# Shaping a nanobody against a family 28 glycosyltransferase domain

The target is a Propionibacteriaceae protein containing a glycosyl transferase family 28 C-terminal domain. Its site combines helices and loops, offering acidic side chains, exposed backbone and a small nonpolar patch.

Target sequence: MRTDIVCTIGTDHHQFGRLLDWLDDWLEAHPQYRATTLVQHGQSRPSRLARNQSFMPWAELVEMMANCQVVITHAGPASLFEARAAGHLPICVPRDPGLEEIVDAHQQRFARLLARDELVALCENRADFEAALNRFVTDPASQVVEYDQNRVARTVANLDTIMAEFAAKRTRRRR

Starting nanobody, 113 residues: QVQLQESGGGLVQPGGSLRLSCAASGTDVSLYRMGWYRQAPGKERELVASITPKSNAVYAESVEGRFTISRDNVKNTLYLQMNSLKPEDTAMYYCRDNRKSSWGQGTQVTVSS

All structures and binding effects here are computed, not measured. Numbering is sequential along each chain, not an antibody scheme. Mutated residues are always the binder's, and the partners they touch are the target's.

## The CDR loops around target Asn67 and Ala86

Step 1 is Thr52Ser + Val58Ile. In CDR2, Thr52 rests against target Asn67 and Val58 against Pro140. The mutant's predicted binding is diminished. No reliable pose emerges, but both sites may be sensitive to even one methyl group.

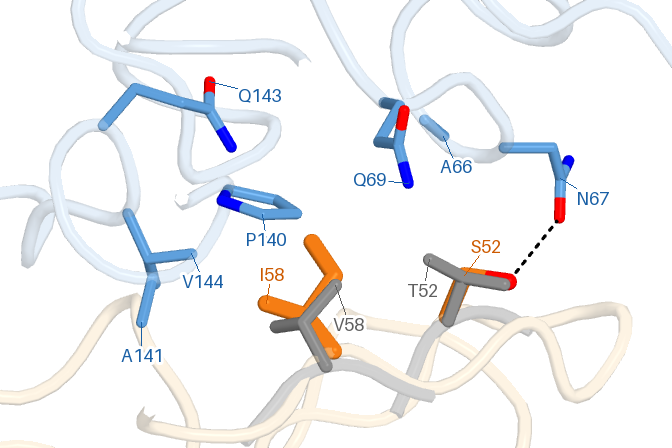
Thr52Ser + Val58Ile near target Asn67 and Pro140, with old side chains gray, new ones orange and target residues blue. Each close-up shows one of several predicted models, with close polar atoms joined by dashes; the text follows the consensus of the predictions, so the two can differ.

Step 2, again from the starting design, is Thr52Val + Asn98Gly. Thr52 meets Asn67, while Asn98 in CDR3 hydrogen-bonds to the backbones of Ala85 and Tyr147. Modelled binding worsens sharply, leaving the pose uncertain. A missing hydroxyl or a floppier CDR3 could be responsible.

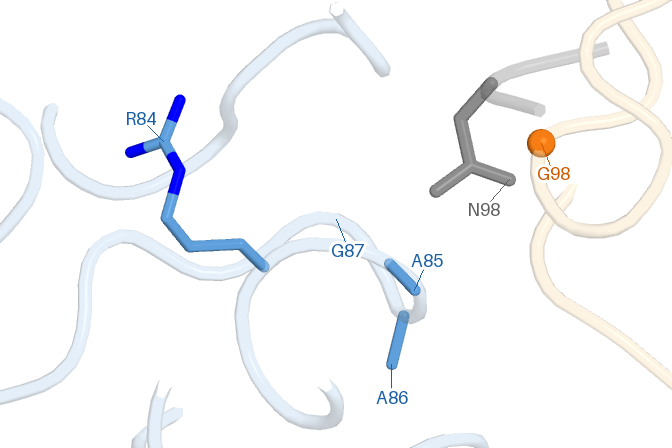
Asn98Gly beside target Ala85 and Ala86.

Step 3 is Arg33Lys + Tyr59Trp. Arg33 in CDR1 hydrogen-bonds to the backbones of Cys68 and Ala86 and touches Val144; Tyr59 in CDR2 grazes Asp139 and Ala141. As a result of the pair, predicted affinity decreases greatly. No dependable contacts are available, but lysine may be unable to bridge backbone carbonyls as arginine's branched tip does.

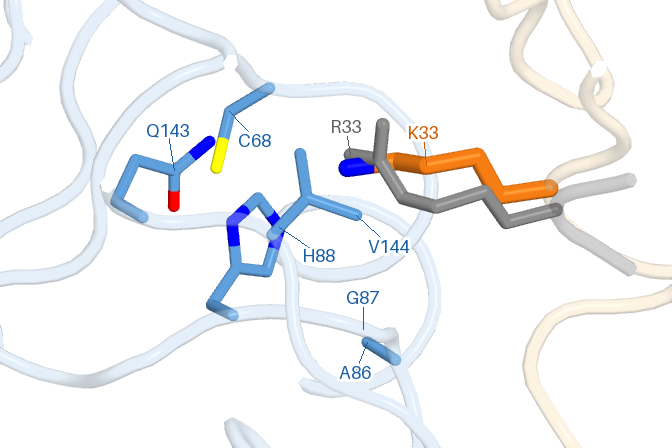
Arg33Lys among target Cys68, Ala86 and Val144.

Step 4 is Val29Ile + Pro53Ser. Val29 in CDR1 has no lasting contact, whereas Pro53 in CDR2 leans on Asn67. The combination is predicted to be very unfavorable for binding. The pose is unresolved; losing proline's ring may loosen the loop.

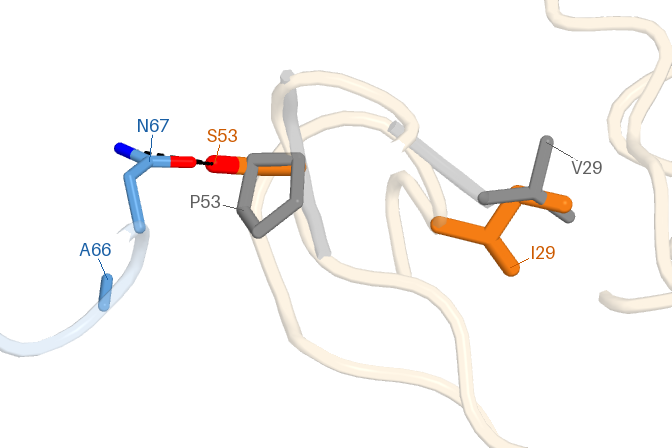
Val29Ile + Pro53Ser with target Ala66 and Asn67.

Step 5 is Lys54Ser + Asn98Ser. Lys54 in CDR2 forms a salt bridge with Glu63 and holds Asn67 through packing and a backbone hydrogen bond; Asn98 bonds to Ala85 and Tyr147. This mutant's computed binding is diminished. Its placement is doubtful, but serine, short and neutral, cannot replace the salt bridge.

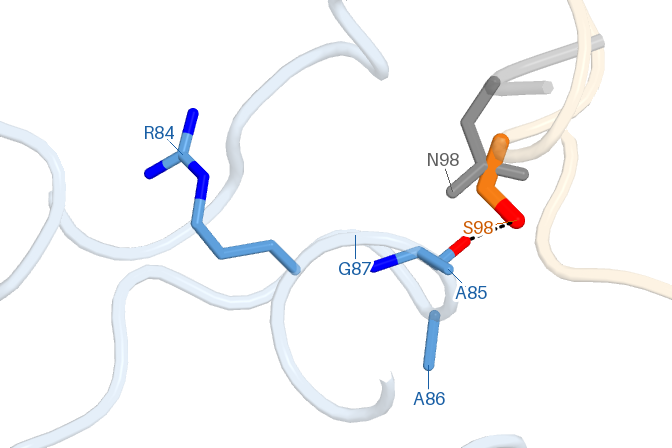
Asn98Ser near target Ala85 and Gly87.

Step 6 is Arg33Thr + Thr52His + Asn98Tyr, altering contacts with Cys68, Asn67 and Ala85, respectively, among others. Expected binding worsens greatly, with no trustworthy pose. Threonine probably lacks arginine's reach, and the new rings may crowd the surface.

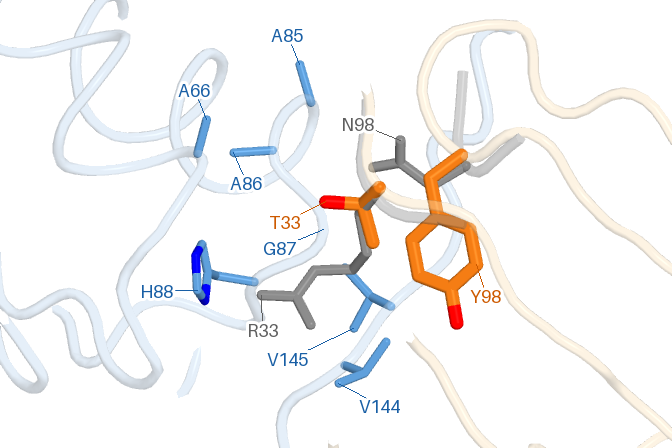
Arg33Thr + Asn98Tyr, overlaid on the earlier pose, near target Ala85, Ala86 and Val144.

Step 7 is Arg33Trp + Thr52Glu + Arg99Phe. Arg33 bridges target backbone, Thr52 touches Asn67, and Arg99 in CDR3 lies against Ala85. With these mutations, predicted affinity falls steeply and no clear pose remains. Removing two positive charges and adding a negative one plausibly suits this acidic site poorly.

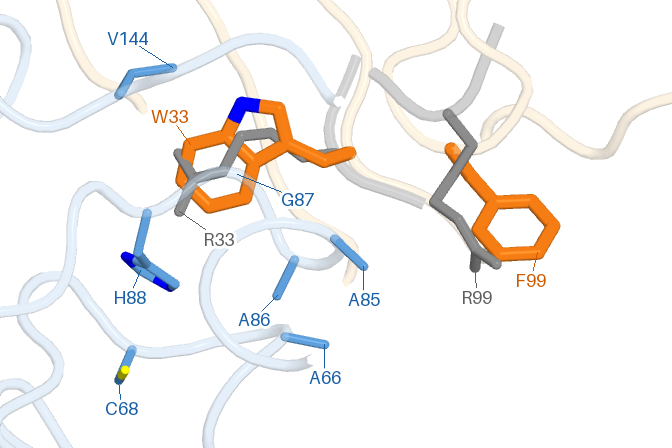
Arg33Trp + Arg99Phe, overlaid on the earlier pose, near target Cys68 and Ala85.

Step 8 is Lys54Leu + Arg99Ala, replacing the partners of Glu63 and Ala85. The pair is strongly unfavorable for modelled binding. The geometry is uncertain, though lost positive charge is again a candidate cause.

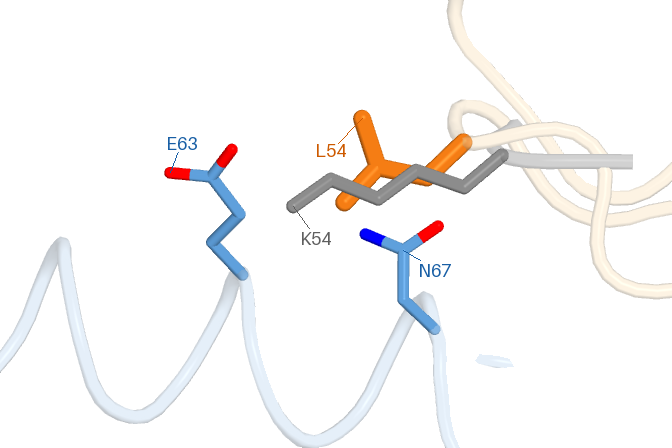
Lys54Leu facing target Glu63 and Asn67.

Step 9 is Pro53Arg + Ala57Glu + Lys100Asp. Pro53 touches Asn67; Ala57 in CDR2 and Lys100 in CDR3 lack steady partners. The mutant's predicted binding is much diminished, without a settled pose. Losing the proline or adding two acids could explain this.

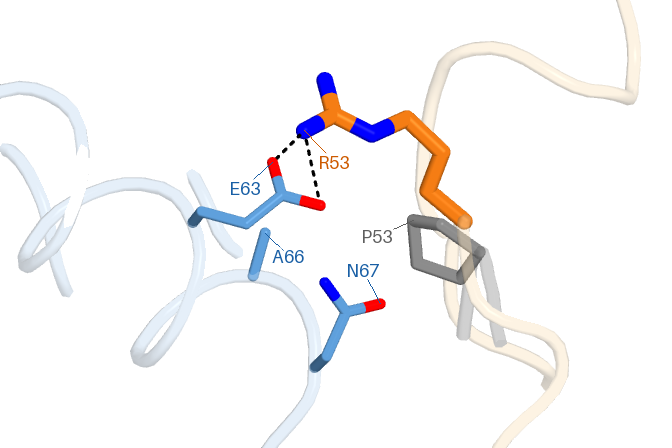
Pro53Arg near target Glu63, Ala66 and Asn67.

## The nonpolar patch and the CDR1 rim

Step 10 is Pro53Leu + Val58Trp, at the contacts with Asn67 and Pro140. Computed binding worsens markedly, and the binder cannot be placed reliably. Tryptophan may be too bulky here, though the missing proline could matter as much.

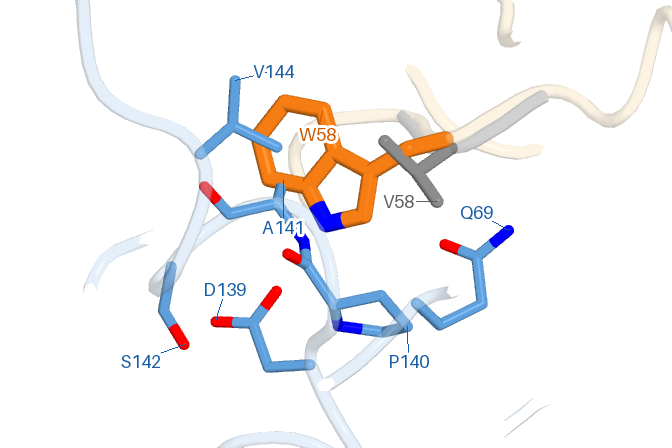
Val58Trp, overlaid on the earlier pose, beside target Pro140 and Ala141.

Step 11 is Asp28Ile + Tyr32Asn, at CDR1 positions without persistent target contacts. As a result, predicted affinity increases, and this becomes the best design so far. Neither new residue gains a steady partner, and binder Arg33 loses its packing against Val144, so the contacts do not explain the gain.

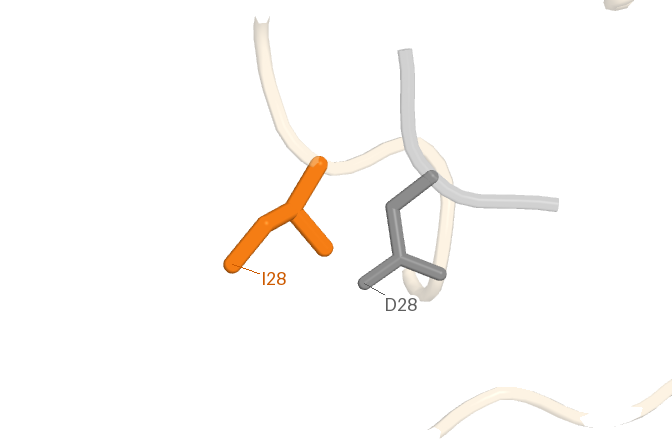
Asp28Ile, with no target residue close enough to draw.

Step 12 adds Arg33Val + Val58Met to that design. Arg33 still bonds to Cys68 and Ala86, and Val58 sits against Pro140 and Ala141. The pair is predicted to be highly unfavorable and is dropped. No convincing pose results; valine's inability to form side-chain hydrogen bonds may contribute.

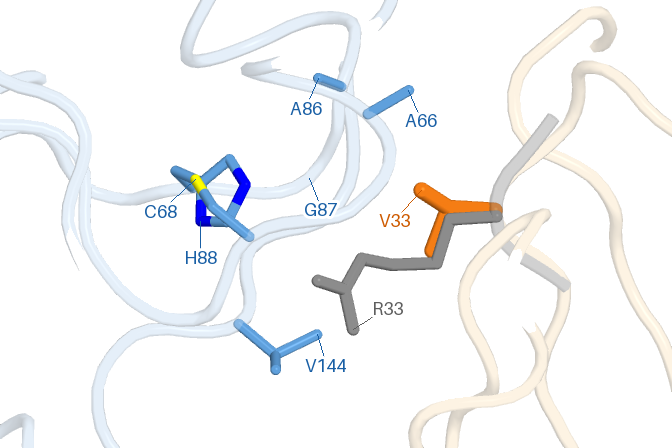
Arg33Val, overlaid on the earlier pose, near target Cys68 and Ala86.

## The far side of CDR2

Step 13 is Asn56Arg + Ala57Pro. Asn56, originally bonded to the Asn67 backbone, now only brushes Arg2 and Asn67; Ala57 has no steady partner. The mutant's modelled binding is enhanced, and both mutations are kept.

Arg56 forms a salt bridge with Asp4, hydrogen-bonds to Gln69 and the Thr3 backbone, and lies against Arg2, Asp4 and Gln69. These gains apparently outweigh the like charge of target Arg2 and the loss of two contacts, binder Arg33 to Cys68 and binder Ser50 to Val144. Pro57 makes no steady contact but may stiffen the loop, so the credit cannot be divided.

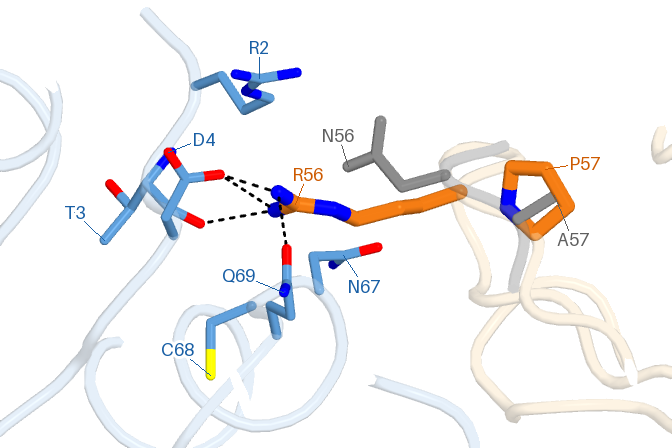
Asn56Arg + Ala57Pro near target Arg2, Thr3, Asp4 and Gln69.

Step 14 is Leu31Phe + Ser50Asp + Arg56Lys. Leu31 in CDR1 skims Ala66, Ser50 in CDR2 skims Val144, and Arg56 holds the network around Asp4. Predicted binding worsens greatly, so the step 13 design stays. The pose is unreliable, but lysine may not sustain that network, and aspartate may sit poorly beside nonpolar Val144.

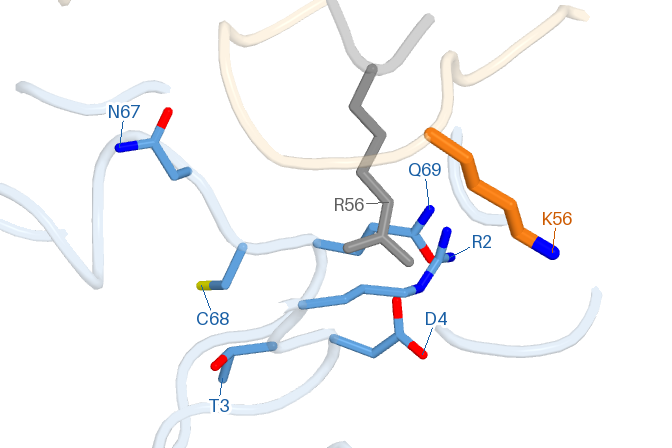
Arg56Lys near target Arg2, Asp4 and Gln69.

## CDR3 along target Glu146

Step 15 is Tyr59Ile + Arg96Ile + Asn98Leu. In the best design so far, Tyr59 grazes Ala141, Arg96 touches Glu146 and bonds to the Tyr147 backbone, and Asn98 bonds to the Ala85 backbone. As a result of the three, computed affinity increases, and all are kept.

Ile96 and Leu98 both rest against Glu146, Leu98 pairs backbone to backbone with Tyr147, and Ile59 has no steady contact. Binder Ser101 gains a hydrogen bond to Glu146, Arg33 regains Cys68, and framework Leu47 regains Ala141. Meanwhile binder Tyr37 leaves Glu146, and Arg56 loses its bond to Gln69. The aliphatic residues may fit better along the glutamate's carbon stem, though no mutation is tested alone.

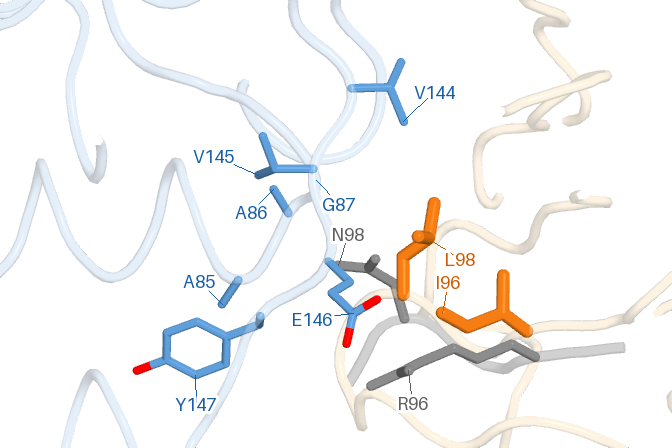
Arg96Ile + Asn98Leu beside target Glu146 and Tyr147.

## The whole interface

The best design overall comes from step 15 and is predicted to bind far better than the start, with a confidently modelled interface. It carries Asp28Ile + Tyr32Asn + Asn56Arg + Ala57Pro + Tyr59Ile + Arg96Ile + Asn98Leu.

Final sequence: QVQLQESGGGLVQPGGSLRLSCAASGTIVSLNRMGWYRQAPGKERELVASITPKSRPVIAESVEGRFTISRDNVKNTLYLQMNSLKPEDTAMYYCIDLRKSSWGQGTQVTVSS

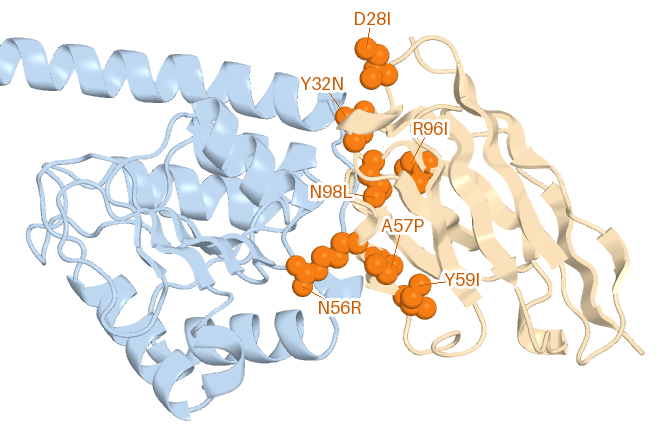
The final complex, with the target pale blue, the binder pale orange and side chains that differ from the start as orange spheres.

The predictions favor long, positive binder side chains: Arg33 for the Cys68 and Ala86 backbones, and Lys54, Arg56 and Arg99 for salt bridges with target Glu63, Asp4 and Glu82, respectively. They favor compact Thr52 and Pro53 against target Asn67 and Ala66, and nonpolar Leu47 and Val58 on the target patch of Pro140, Ala141 and Val144. Around target Glu146, they favor aliphatic residues at 96 and 98, supported by binder Ser101 and Trp103.

Because mutations always come in groups, the cautions are inferences: avoid stripping those positive charges, substituting lysine for arginine at 33 or 56, adding acids to CDR2, replacing Thr52 or Pro53, or enlarging Val58.